Designing a minibinder against Aste57867_8984

The target is the Aste57867_8984 protein from Saprolegniaceae, possibly a single domain of it.

Target sequence: MADGLSILVSAPYGHTAVDVPTYDEVILIAGGIGITPMLNLVNQARLLGDASKKIHLHWAVRHPDELLCADSLMFSSPFPDNVHAKFYASSAPEAGSVMSETGDQVTFFRGRPNMDEILNNSQQFMGKRVCVLACGPPAMVRDAQIQARSVGLDFHKEVFLL

Starting minibinder: MSAEERIKELTRAYIESGYSKEAEKALLKALREEAASLKPDSEAFEEAHDLIEIFRNYAEGGRHEKAVGRVDALLEVFASQ

A model of the two together, with the target as the first chain:
Amino acid sequence: MADGLSILVSAPYGHTAVDVPTYDEVILIAGGIGITPMLNLVNQARLLGDASKKIHLHWAVRHPDELLCADSLMFSSPFPDNVHAKFYASSAPEAGSVMSETGDQVTFFRGRPNMDEILNNSQQFMGKRVCVLACGPPAMVRDAQIQARSVGLDFHKEVFLL
Amino acid sequence: MSAEERIKELTRAYIESGYSKEAEKALLKALREEAASLKPDSEAFEEAHDLIEIFRNYAEGGRHEKAVGRVDALLEVFASQ
């Protein structure tokens, strides 16, 4: 019951435990409301200020105004230097920005995140423990999982718990 | 011939042609036809159309082997229906 033991002792997020603090870099891939579990990690980075841990957030939505759904929780203060965020709107005809309630511009790229560019075996990740967490539409999660496996990155699917 | 067998045959032709645009168009057409046959507004319908767009983006970017990997994911979606 080796795999059953892993499942039975899983963290509160479902099927497996993810020991995020043991990684040097964390790549967060969120689609739509899948940003919700990622907010806790981003906000912990703000509070703890651990510059030795890099967080790369990629948040994809269909329509640009969906970026404002997390406005007060995500855009109420600047990201720390160790948190790098990119936003994507798949239905947008061009790159652009939306205005947050605090008056900050939230810039987005058109289209979907390019997993080949995000999840690679480049020199940036050489010799580091890198973790990929994804939560969002099934096609996006499949794309990220396939790419991460192809380049040897640890991949974890986050279940949106309600 | 089943839709699965047709898509597999078109995928092989895509690979064997050295990822020709002609074979790519034939494969894309078959994928779109099969996705259109799924129940509208179902999770499978949405996932299939998103995966087809991902396939197309990889193929246009010259990442043909990655595009083929998403055809395999599409076949899994179709088979679950």

All structures and binding effects described here are predicted by computation rather than measured in a laboratory.

Mutant 1. The first parent, meaning the best design so far, is the starting minibinder. Two swaps go into its helix 3, E to L at positions 43 and 47. E43 rests on target P138, while E47 lies against target P138 and A139 and forms a salt bridge with R142. Predicted binding is far weaker, and the parent stays. The mutant cannot be placed reliably on the target. Leucine cannot pair with arginine, which may matter at 47, but the two swaps are not tested separately.

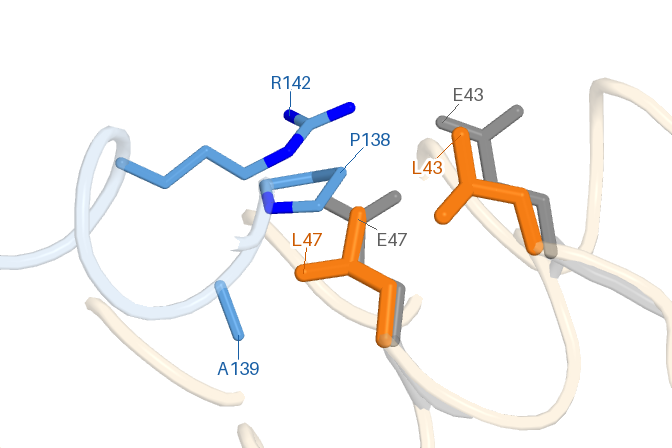
E to L at positions 43 and 47, overlaid on the parent's pose near target P138, A139 and R142, with old side chains gray, new ones orange and target residues blue. Only one of the repeated predictions is pictured each time, with dashes for its possible hydrogen bonds; the text counts only contacts that most of the models share.

Mutant 2. The swap is E to L at position 53 in helix 3, where the glutamate only grazes target R112. This is a much poorer predicted binder and is dropped. Its position on the target becomes uncertain. So light a contact hardly explains the loss, though a negative charge near R112 may help even without a close pairing.

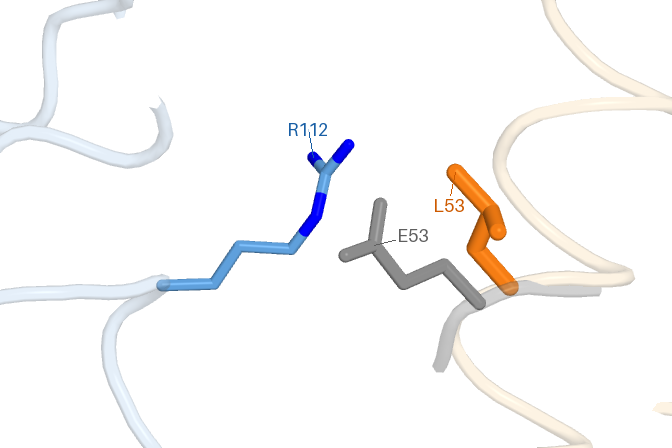
E to L at position 53, with target R112.

Mutant 3. V to A at position 77 shortens a helix 4 side chain that brushes target R142. Predicted binding falls steeply, so the valine stays. No dependable binding arrangement emerges. The contacts give little explanation, although the valine might support the packing of the binder's own helices.

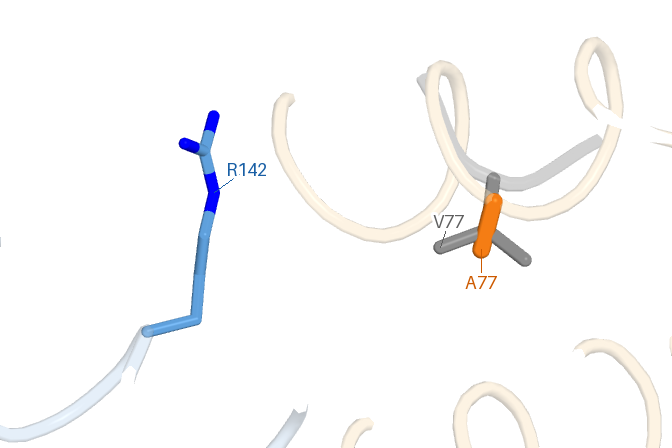
V to A at position 77, with target R142.

Mutant 4. Y to L at position 58 replaces a helix 3 tyrosine that hydrogen bonds to target D143. The result is a far poorer predicted binder, which is set aside. How it would sit on the target is unclear. Leucine is shorter and has no side-chain donor, so losing the bond to D143 is a likely cause.

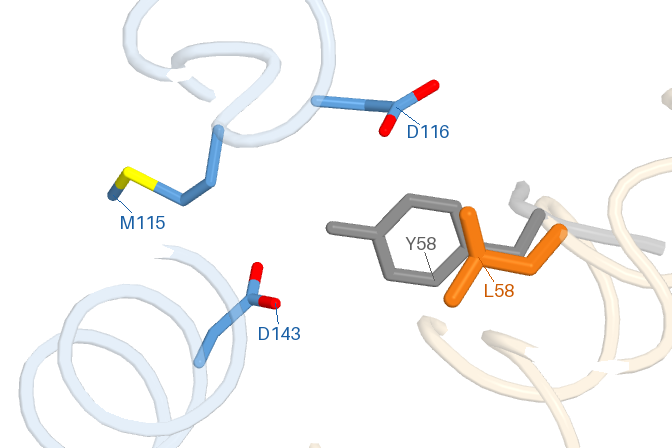
Y to L at position 58, with target M115, D116 and D143.

Mutant 5. The swap is E to I at position 47, the glutamate that covers target P138 and A139 and pairs with R142. Predicted binding is much weaker, and the parent is unchanged. The model finds no convincing placement. Isoleucine could in principle lie against proline and alanine, but it offers the arginine no charge, suggesting that nonpolar contact alone is insufficient here.

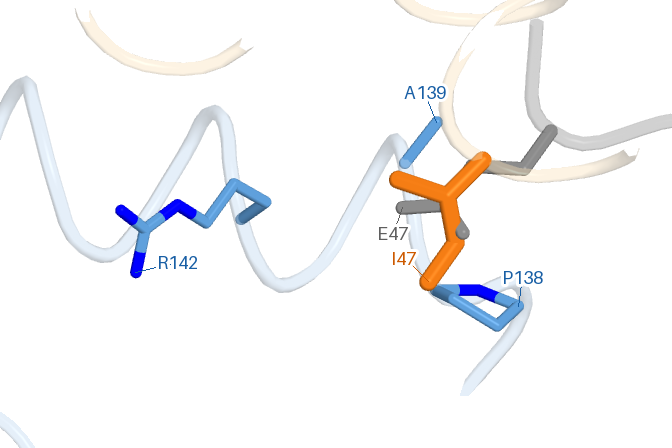
E to I at position 47, with target P138, A139 and R142.

Mutant 6. Two acids become amides, E to Q at position 47 and D to N at position 50. E47 pairs with target R142, and D50, a turn further along helix 3, pairs with target R112 and touches A139. The mutant is a far poorer predicted binder and is discarded. Its docking is unresolved. Amides keep roughly the same shape, so the lost charge is the probable cause, though neither swap can be singled out.

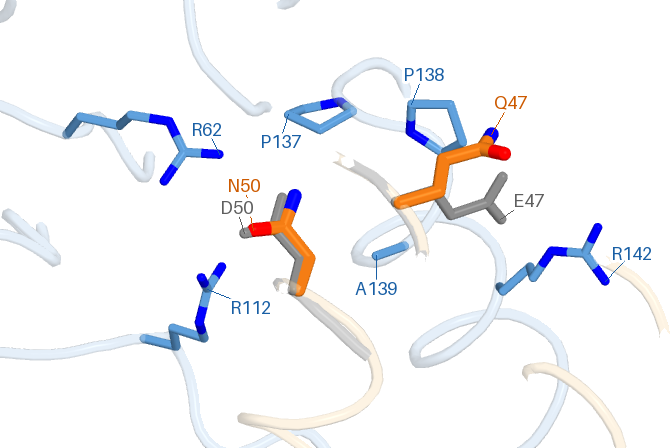
E to Q at position 47 and D to N at position 50, overlaid on the parent's pose near target R112, P138, A139 and R142.

Mutant 7. R to I at position 70 replaces a helix 4 arginine that forms a salt bridge with target D143, hydrogen bonds to its backbone and leans on I146. Predicted binding is stronger, and this mutant becomes the parent. I70 only skims D143 and I146. Binder K66 gains contact with target Q147 and a hydrogen bond to S150, while binder E43 leaves target P138. The smaller side chain may let helix 4 settle more favorably, outweighing the lost salt bridge.

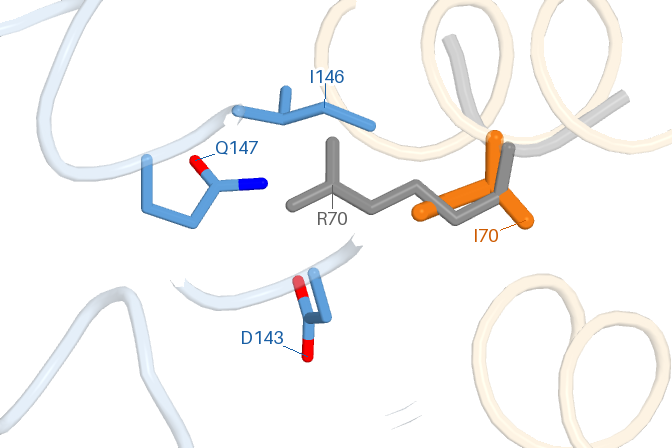
R to I at position 70, with target D143, I146 and Q147.

Mutant 8. I to N at position 54 puts a polar group in helix 3, where the isoleucine sits against target A139 and D143. Predicted binding weakens sharply, and the swap is not kept. The complex has no trustworthy arrangement. Asparagine probably fails to reproduce isoleucine's close nonpolar fit, and it is also less suited to a helix.

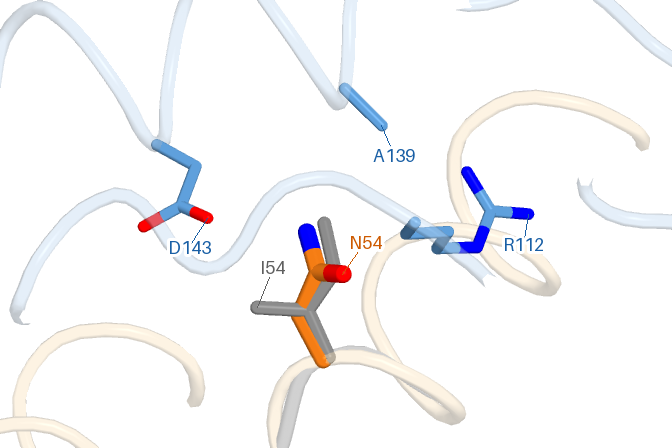
I to N at position 54, overlaid on the parent's pose near target R112, A139 and D143.

Mutant 9. The swaps are E to D at position 47 and K to I at position 66. E47 contacts target P138 and A139 and pairs with R142. K66, in helix 4, forms a salt bridge with target D116 and hydrogen bonds to Q147 and S150. Together they make a much poorer predicted binder, and neither is retained. The binding mode is left in doubt. Aspartate may be too short to reach R142, and isoleucine cannot make lysine's polar bonds, so either or both could be responsible.

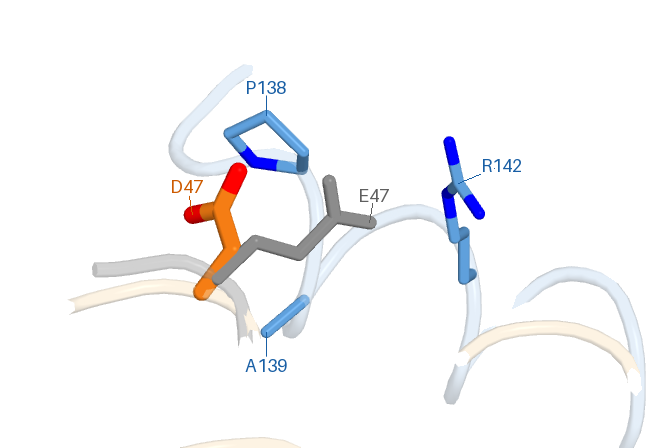
E to D at position 47, with target P138, A139 and R142.

Mutant 10. R to K at position 32 in helix 2 comes with H to N at position 49 in helix 3. Neither old residue touches the target consistently. This is a better predicted binder, and both swaps pass into the new parent. K32 and N49 also make no lasting contact, so the interface does not explain the gain, and neither swap can take the credit alone.

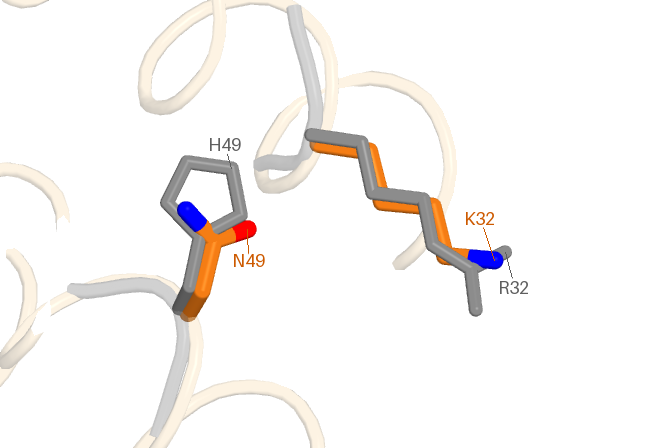
R to K at position 32 and H to N at position 49, with no target residue near enough to show.

Mutant 11. S to A at position 80 alters the end of helix 4, where the serine has no regular contact with the target. Predicted binding is essentially unchanged, and the parent keeps its serine. The alanine has no regular contact either, consistent with a position that matters little to the interface.

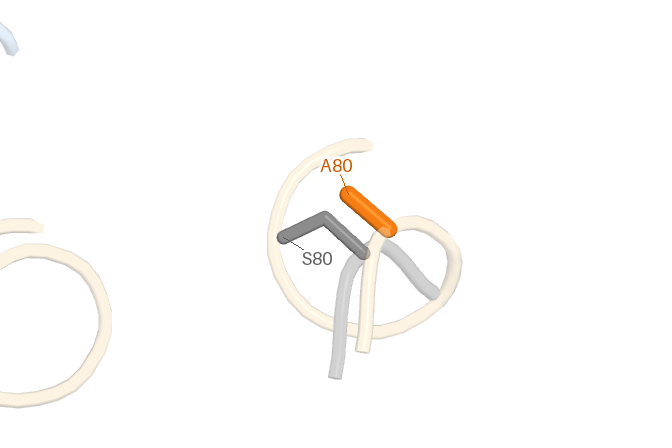
S to A at position 80, with no target residue near enough to show.

Mutant 12. I to L at position 54 exchanges the residue lying against target A139 and D143 for its isomer. The mutant is a far poorer predicted binder, so isoleucine remains. L54 touches the same two residues, and the contacts alone do not explain the drop. Taken with the asparagine result, it suggests that this spot depends on isoleucine's branching pattern as well as its nonpolar character.

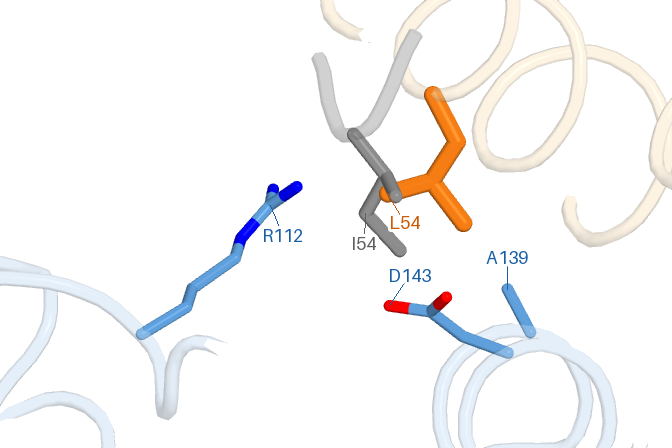
I to L at position 54, with target R112, A139 and D143.

Mutant 13. The swap is D to Q at position 50, whose aspartate forms a salt bridge with target R112. Predicted binding is far weaker, and the parent stands. Q50 rests against target A139, but the bridge is gone. A neutral amide apparently cannot replace the charge, in line with the earlier mutant carrying asparagine here.

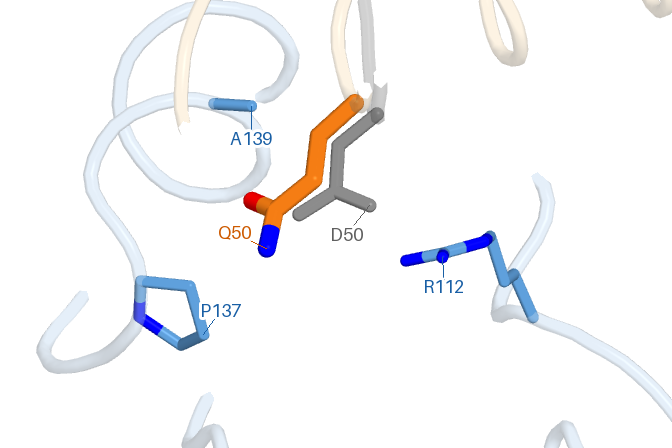
D to Q at position 50, with target R112, P137 and A139.

Mutant 14. G to P at position 69 changes a helix 4 glycine that makes only faint contact with target I146. Predicted binding is much stronger, making this the new parent. P69 sits firmly against I146. Binder Y58 gains a hydrogen bond to the backbone of target D116, while binder K66 loses its bond to target Q147. Proline often disrupts helices, but here its ring probably gives I146 a nonpolar partner, and it may also stiffen the local backbone.

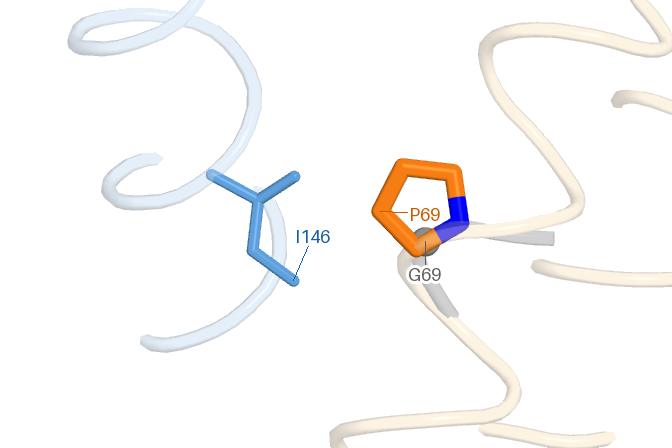
G to P at position 69, with target I146.

Mutant 15. Y to W at position 58 enlarges a residue that lies against target D116, D143 and Q147 and hydrogen bonds to D143 and the D116 backbone. The mutant is a poorer predicted binder and is not carried forward. W58 keeps the bond to D143, still touches D116 and Q147, and reaches M115, but it loses the backbone bond and the close packing with D143. Tyrosine's hydroxyl and smaller ring seem to fit this polar pocket better.

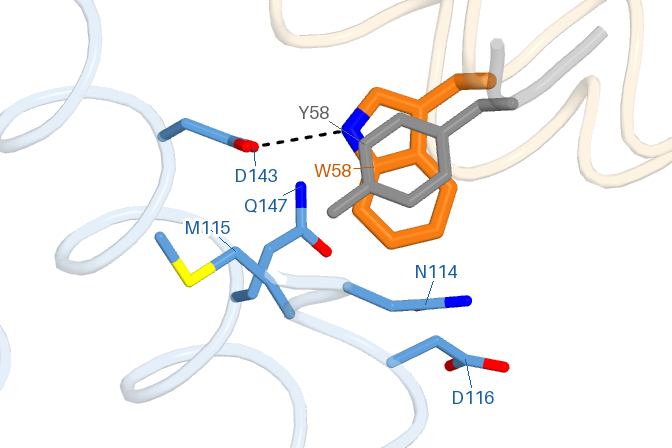
Y to W at position 58, with target M115, D116, D143 and Q147.

The best design overall is mutant 14, a far better predicted binder than the start, with a confidently modelled interface. It carries R to K at position 32, H to N at 49, G to P at 69 and R to I at 70.

Final minibinder: MSAEERIKELTRAYIESGYSKEAEKALLKALKEEAASLKPDSEAFEEANDLIEIFRNYAEGGRHEKAVPIVDALLEVFASQ

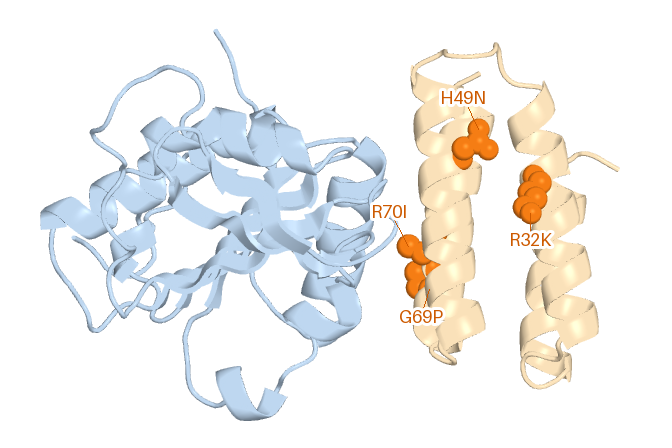
The whole final complex, with the target pale blue, the binder pale orange and the side chains that differ from the start as orange spheres.

The predictions favor a binder whose helix 3 presents acids to the target's arginines, with E47 facing R142 and D50 facing R112. Beside them, binder L51 and I54 cover target A139, with isoleucine preferred at 54. Tyrosine suits binder position 58, where it bonds to target D143 and the D116 backbone. On helix 4, the favored residues are proline at 69, against target I146, and isoleucine rather than arginine at 70. Binder R63 and K66 pair with target D116, and binder E76 with target R142, although no mutant tests these individually.

The swaps that the predictions disfavor are those that neutralize binder E47 or D50, reshape I54, or replace Y58 with leucine or tryptophan. Light contact does not make a position safe to change, since swaps at binder E53 and V77 also greatly weaken predicted binding.